Researcher: The target is the Tat pathway signal protein from Hyphomicrobiales, possibly a single domain of it.

Target sequence: MAGKSGLASALAAAVMLSAPVMSANAAPEASVDIELNRLEQNGEACRMTFVTRNGLSADLESSGFEMVVFDAKGLVKMMTVFDFGALPAGKTVVRRFDLPDTGCESVSRILVNGAARCKGAGIEAADCAKALKTKNLTDAEFGS

Starting minibinder: MEEEERRVFLLLYEKFKKKDKDLPDATRFVFHAYDDGDGNTIYYFLFLLPDGITRIYYIKVRRR

The two are predicted to dock like this:
Amino acid sequence: MAGKSGLASALAAAVMLSAPVMSANAAPEASVDIELNRLEQNGEACRMTFVTRNGLSADLESSGFEMVVFDAKGLVKMMTVFDFGALPAGKTVVRRFDLPDTGCESVSRILVNGAARCKGAGIEAADCAKALKTKNLTDAEFGS
Amino acid sequence: MEEEERRVFLLLYEKFKKKDKDLPDATRFVFHAYDDGDGNTIYYFLFLLPDGITRIYYIKVRRR
């Protein structure tokens, strides 16, 4: 029987709608990332290496976080502001600190107790504290 | 208050510099005081060195 049967192909095949996968899967991260990357004994000092990224939308002209270092018994050994300095927007910067008279094995925990300074256009210290994200690659505890 | 703390910092920095021949010229510093709960104030000095490492020094001072 002829093709007049019209039951045809009016059945539009459901076209696979391949939506762009790029439909904003990743928004810009608004975070200040601080990674404790390494504890390395340097003479009588414990060298702490931090890898930091300013994921905020503006340069930080000045940044500083109050750090609390705990000894092996869990007692506070040190509490002071670690100056991270200028952190250009989107840039990753490495900062290192020598903790005096300290064996790295005696450091049980490092606490980010707060943002003491965080200066940039439209940025306040509270913004940096709220945006803080931490990562730890060492055997000591690290976080906020 | 901040001016007075800065003056104390500078006086103690000169003292540390004289005692520690390996203390390099700092290009940036942070100063902080901590009460140890036992009648002492601990003053912390953080010095950014030319090689990009921050050294931390301190002195323990009995309060009167």

Modeller: Every structure and binding outcome here is predicted rather than measured.

Researcher: Will I53P, in the binder's third strand, let it engage the target more strongly?

Modeller: No, about as strongly, by prediction. I53 rests against the target's R47, R96 and D98. The proline variant has no reliable bound arrangement, so contacts cannot explain the tie. The starting design remains the template, meaning the best design so far, on which each round builds.

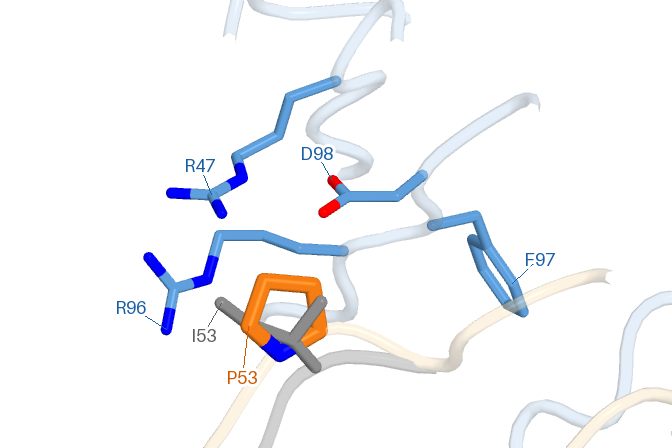
I53P beside target R47, R96, F97 and D98, with the old side chain gray, the new one orange and target residues blue. The close-ups each come from a single predicted structure, whose polar contacts are dashed; the description keeps to bonds found in a majority of the models.

Researcher: Can you tell me whether I56L, on the same strand, improves or worsens binding?

Modeller: It worsens predicted binding. I56 nestles against target M78, F82 and P100, and its backbone hydrogen-bonds to that of target D98. The leucine variant cannot be placed with confidence. Both side chains are hydrophobic and equal in size, so their branching may matter.

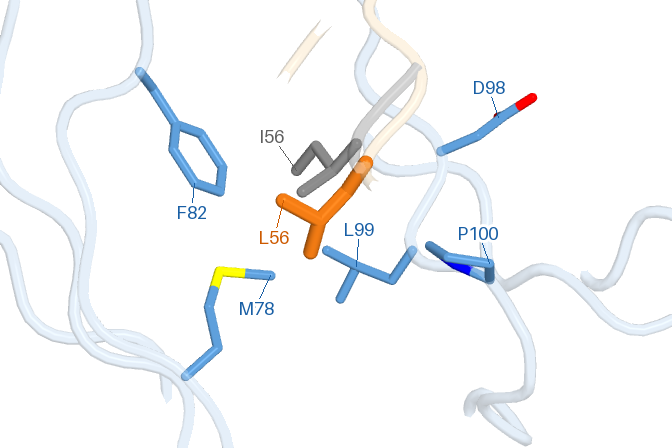
I56L among target M78, F82, D98, L99 and P100.

Researcher: Y58F, further along that strand: keep or toss?

Modeller: Either, as predicted binding is about unchanged; the template retains Y58. That tyrosine lies against target P100. Phenylalanine preserves the ring, which suggests the hydroxyl is dispensable here, although the variant's placement is uncertain.

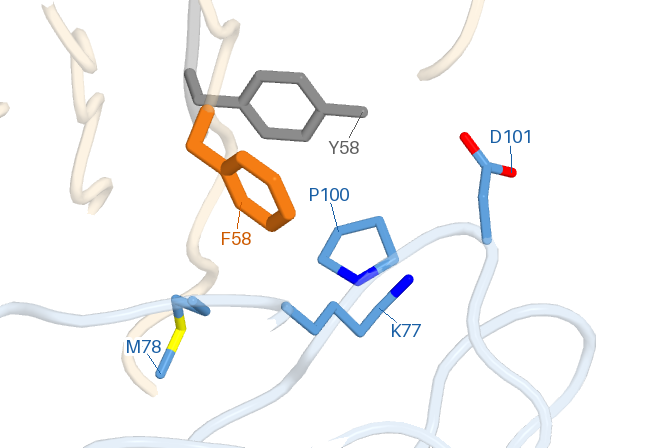
Y58F with target K77, M78, P100 and D101.

Researcher: Where does H32N, in the first strand, together with I53V land relative to the template?

Modeller: Above it in predicted binding, so the pair becomes the new template. H32 leans on target T80, whereas N32 hydrogen-bonds to it. V53 retains the isoleucine's contacts with target R47, R96 and D98.

Elsewhere, binder Y44 gains a hydrogen bond to the backbone of target M79, and binder L46 leaves target F97. Binder R55 forms a salt bridge with target D98 while approaching the target's similarly charged R47. Neither substitution can be credited alone.

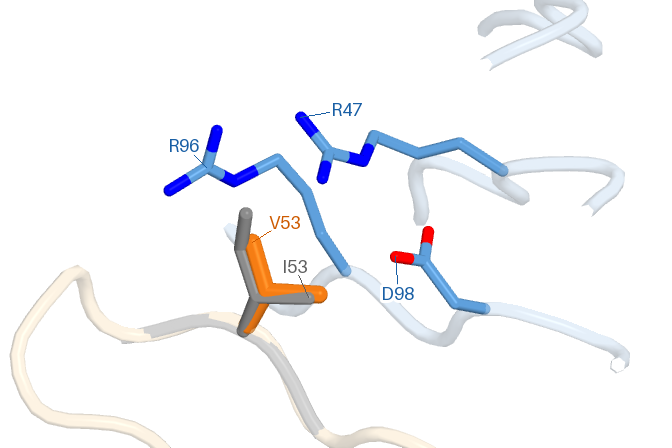
I53V beside target R47, R96 and D98.

Researcher: Does Y34H, in the first strand, bring about stronger binding than the template's?

Modeller: No, modelled binding roughly matches it, and Y34 stays. In this template the tyrosine hydrogen-bonds to target E66 and touches target M79 and T80; the shorter histidine keeps only M79. Binder V53 picks up target F97 while binder V30 loses target D83, so gains and losses may offset each other.

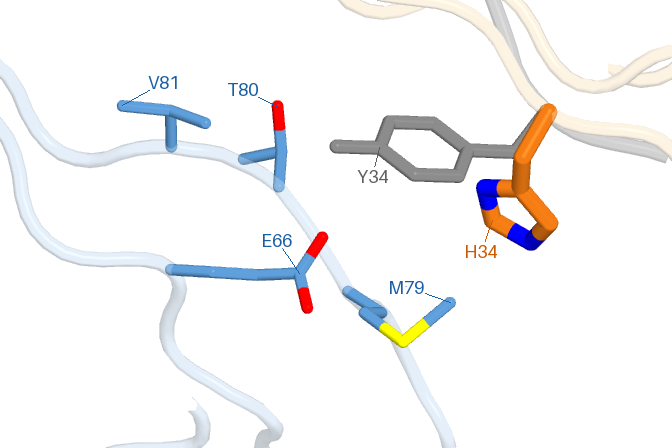
Y34H with target E66, M79, T80 and V81.

Researcher: Will I56V let the binder engage the target more strongly?

Modeller: No, less strongly, the prediction says. I56 now sits in a hydrophobic patch formed by target M78, F82, F97 and L99. Valine shares isoleucine's branching near the backbone but is a carbon smaller and may underfill the patch. There is no dependable model of its contacts to confirm that.

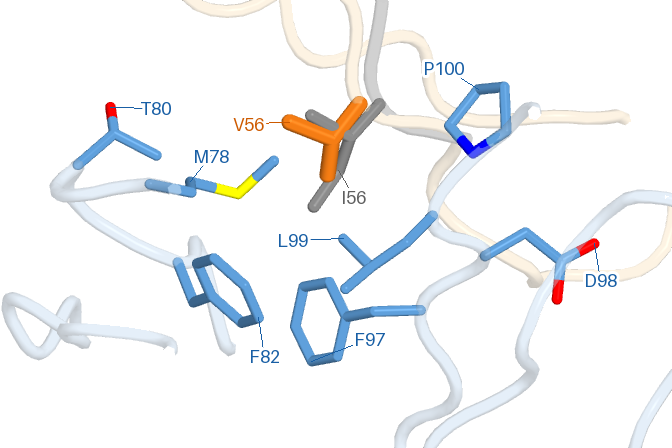
I56V among target M78, F82, F97, D98 and L99.

Researcher: Does R55M, in the third strand, improve or worsen binding?

Modeller: It is predicted to worsen it. Methionine still touches target D98 but, being uncharged, cannot form arginine's salt bridge. That attraction apparently outweighs any relief from removing a positive charge near target R47.

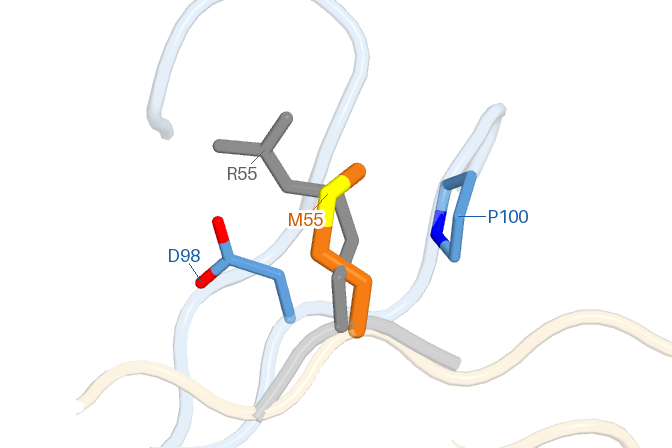
R55M beside target D98 and P100.

Researcher: D51E, in a binder loop, combined with I56L: keep or toss?

Modeller: Toss; computed binding worsens. E51 preserves the backbone hydrogen bond that D51 makes with target R96. L56 holds on to target M78, F82 and the D98 backbone, but loses F97 and L99. This round does not separate the substitutions, though the earlier result for I56L alone points toward a poorer fit for leucine.

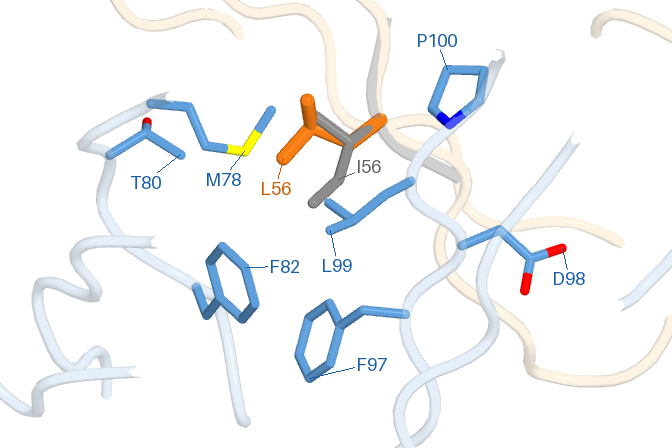
I56L among target M78, F82, F97, D98 and L99.

Researcher: Where does the Y34R variant land relative to the template?

Modeller: Above it, by prediction, and R34 is carried forward. The hydrogen bond to target E66 becomes a salt bridge, and contact with target M79 persists, though that with T80 goes. Arginine's length and positive charge probably suit this acidic neighbour better than tyrosine or the shorter, mostly neutral histidine.

Binder V53 and Y58 also gain contact with target F97 and K77, respectively. Binder V30 loses target D83, and binder N32 loses its hydrogen bond to target T80.

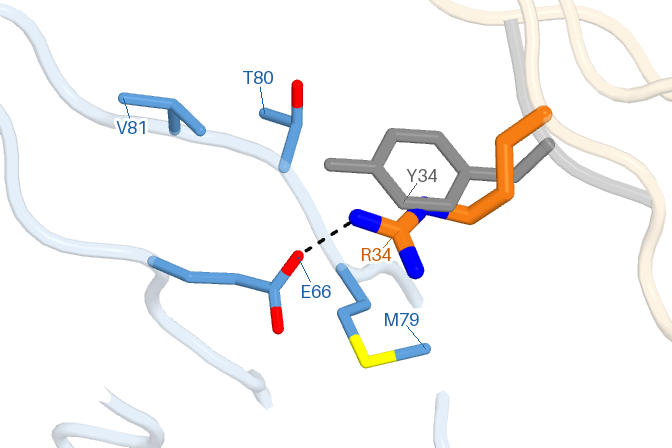
Y34R with target E66, M79, T80 and V81.

Researcher: Does R55P bring about stronger binding?

Modeller: No, predicted binding weakens sharply. R55 lies along target D98 and P100 and pairs its charge with D98. Proline has no charge and no backbone amide hydrogen, so it may disturb the strand as well as forfeit the salt bridge. Where this variant would sit is unresolved.

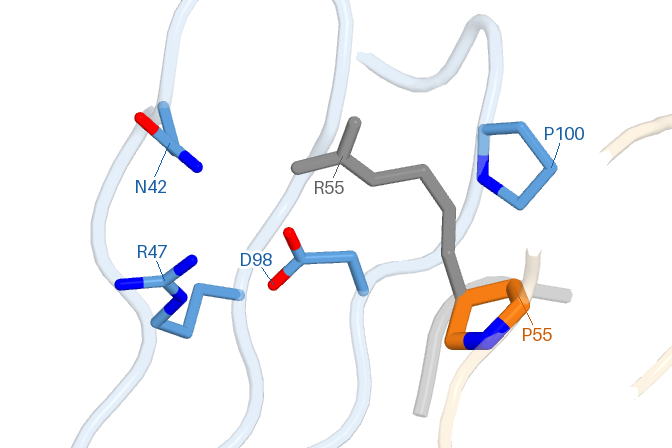
R55P near target N42, R47, D98 and P100.

Researcher: Will L46F, in the second strand, let the binder engage more strongly?

Modeller: No, about as strongly in the model, so L46 stays. Leucine only grazes target T80 and V81, while the larger phenylalanine settles against T80. Closer contact with that small polar side chain seems to add little.

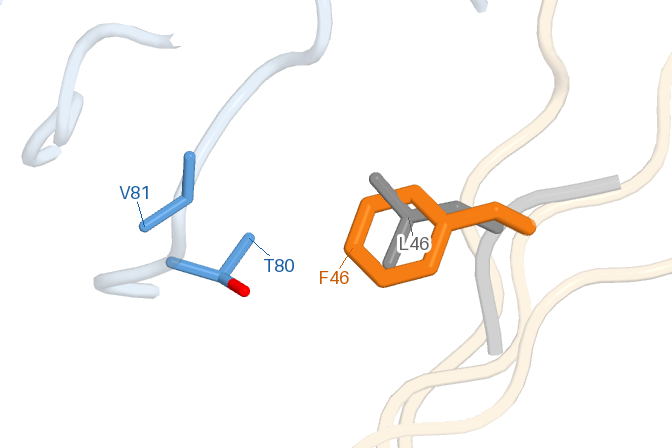
L46F beside target T80 and V81.

Researcher: Can you tell me whether V53E improves or worsens binding?

Modeller: It greatly worsens predicted binding. V53 is tucked against target R47, R96, F97 and D98. The arginines might seem to invite an acid, but glutamate could be partly buried, close to D98, and it favors strands less than valine does. These remain guesses, since the variant yields no trustworthy complex.

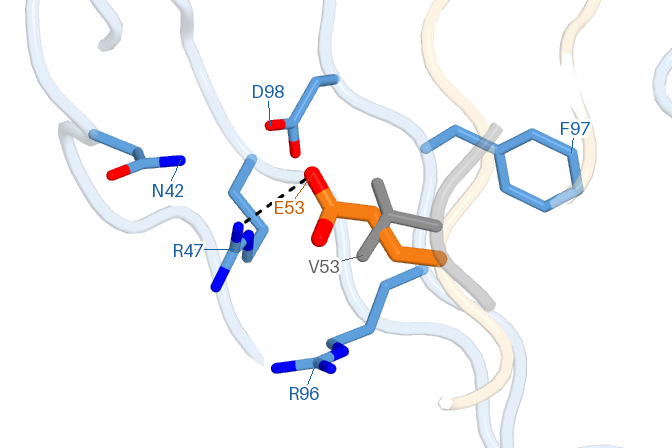
V53E among target R47, R96, F97 and D98.

Researcher: E14K, in the first helix, with T54I, in the third strand: keep or toss?

Modeller: Toss; binding is expected to worsen. Binder position 14 has no consistent target contact with either residue. Like T54, I54 makes backbone hydrogen bonds with target R96 and D98 and touches F97. Binder Y58 loses target K77, but the contacts do not reveal which substitution is responsible.

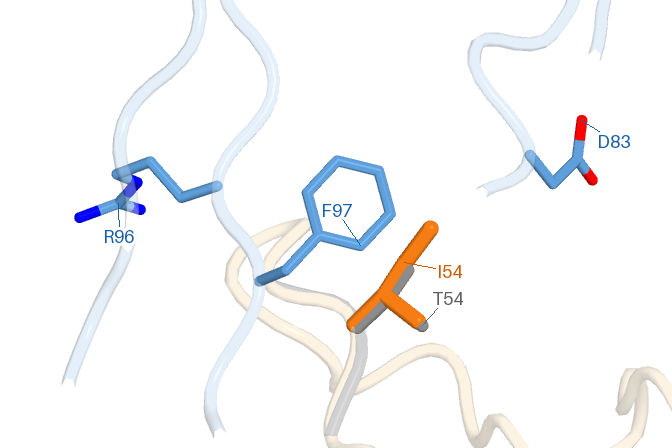
T54I with target D83, R96 and F97.

Researcher: Where does G52E, at the start of the third strand, land?

Modeller: On par with the template in predicted binding, so G52 remains. Glycine and glutamate both merely brush target R96. The added negative charge forms no salt bridge with it, which may be why little changes.

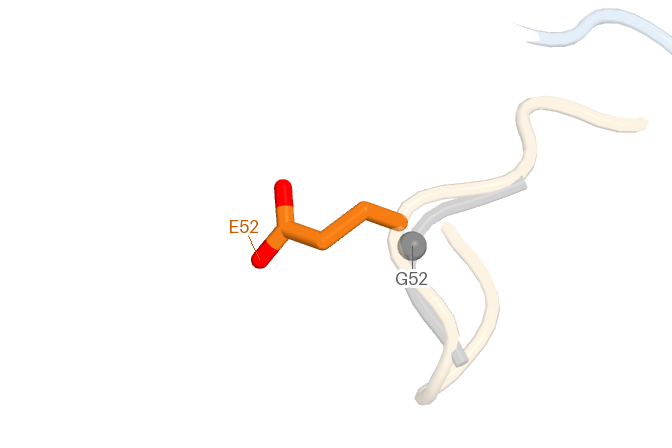
G52E, with no target residue close enough to be drawn.

Researcher: Does Y58V bring about stronger binding than the template's?

Modeller: No, modelled binding weakens. Y58 rests on target K77 and M78, whereas valine scarcely reaches M78. The salt bridge between binder R34 and target E66 also disappears. Given phenylalanine's earlier tie, this position seems to need the reach of an aromatic ring.

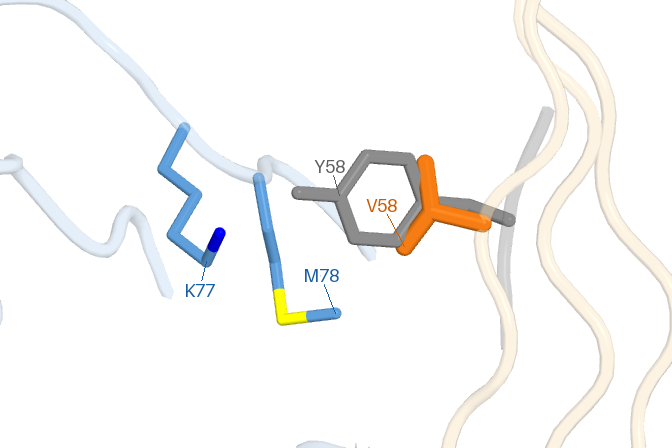
Y58V beside target K77 and M78.

Researcher: Will R55Y let the binder engage the target more strongly?

Modeller: No, far less strongly, by prediction. Tyrosine touches target D98 but gives up the salt bridge and the contact with target P100. Binder I56, Y57 and Y58 also lose target L99, P100 and K77, respectively, suggesting that this stretch of strand loosens. A new salt bridge from binder R28 to target D83 and a hydrogen bond from binder N32 to target T80 evidently fail to compensate.

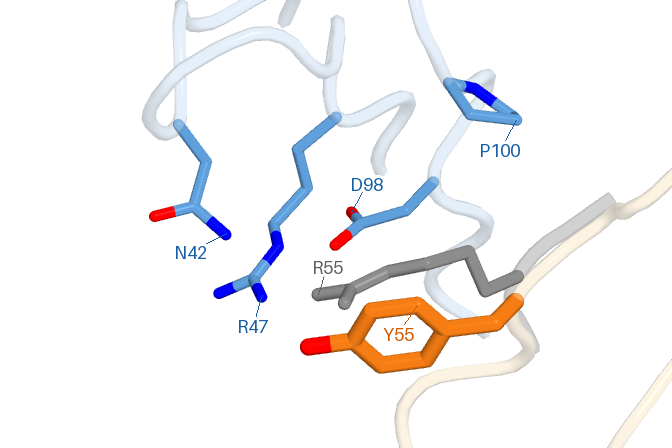
R55Y near target N42, R47, D98 and P100.

Researcher: Does F29V, in the first strand, improve or worsen binding?

Modeller: It improves predicted binding by a large margin, and V29 enters the template. Neither residue makes lasting contact with the target. However, neighbouring binder R28 gains a salt bridge with target D83, and binder R55 is no longer close to the positive target R47. The smaller, strand-favoring valine may change how the binder's sheet settles, but direct contacts do not explain the gain.

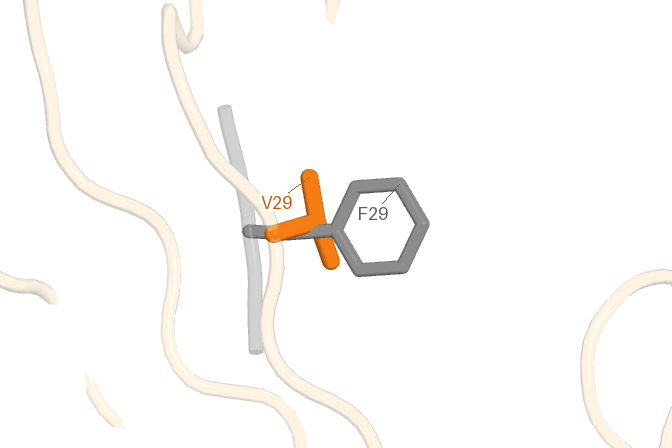
F29V, with no target residue near enough to be shown.

Researcher: T54R: keep or toss, binding-wise?

Modeller: Toss; predicted binding worsens. Arginine preserves threonine's backbone pairing with target R96 and D98 and its contact with F97. It adds a hydrogen bond to the backbone of target D83, but also lies against target R95, bringing positive charges together.

Binder R55 is again near target R47, binder I56 loses target F97, and binder L46 shifts from target T80 to D83. Repulsion and disturbed packing plausibly outweigh the added bond, though charge could not explain the earlier round containing T54I.

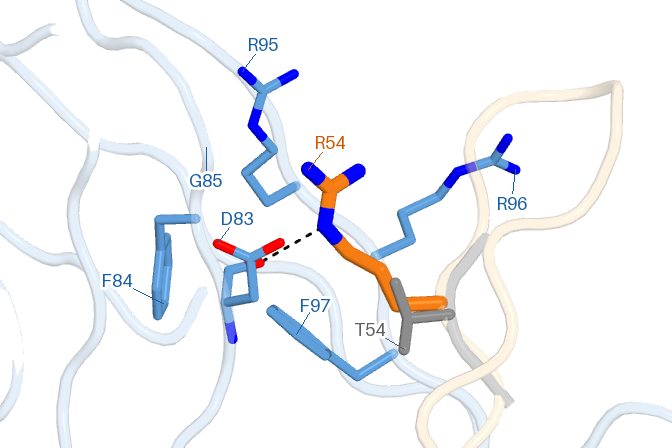
T54R among target D83, R95, R96 and F97.

Researcher: Which design is best overall?

Modeller: The one carrying F29V, H32N, Y34R and I53V. Its predicted binding is far better than the starting design's, and its interface is modelled with confidence.

Final sequence: MEEEERRVFLLLYEKFKKKDKDLPDATRVVFNARDDGDGNTIYYFLFLLPDGVTRIYYIKVRRR

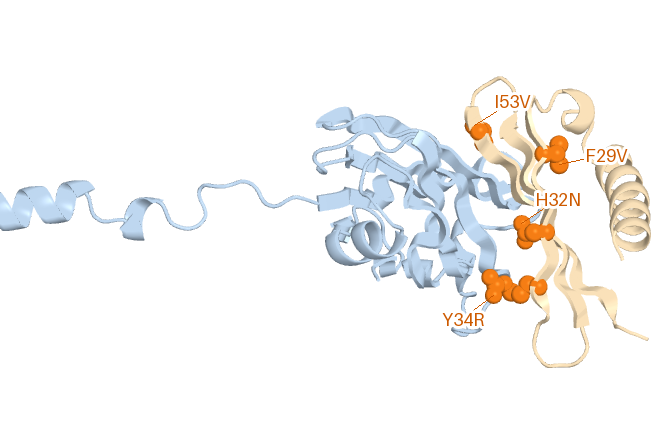
The whole final complex, with the target pale blue, the binder pale orange and the side chains that differ from the start as orange spheres.

Researcher: What does this target want from a binder?

Modeller: The predictions favor a strand that pairs with the target's own, through backbone hydrogen bonds from binder T54 to target R96 and D98, and from binder I56 to D98. Along that binder strand they favor a compact nonpolar residue at 53, threonine at 54, and arginine at 55 to pair with target D98. Isoleucine at 56 fits against target F82, F97 and L99, and an aromatic ring at 58 reaches target K77 and M78.

Around that core, they favor positive side chains facing the target's acids: binder R34 with E66, binder R28 with D83, and binder K19 with D101. Binder Y44 covers target M78 through T80, although it, R28 and K19 are never varied. Positions without direct contact matter too, as the preference for valine over phenylalanine at binder 29 shows.

On the binder, the predictions argue against glutamate at 53, giving up arginine at 55, even conservative changes to leucine or valine at 56, shrinking 58 to valine, and placing arginine at 54 beside the target's R95.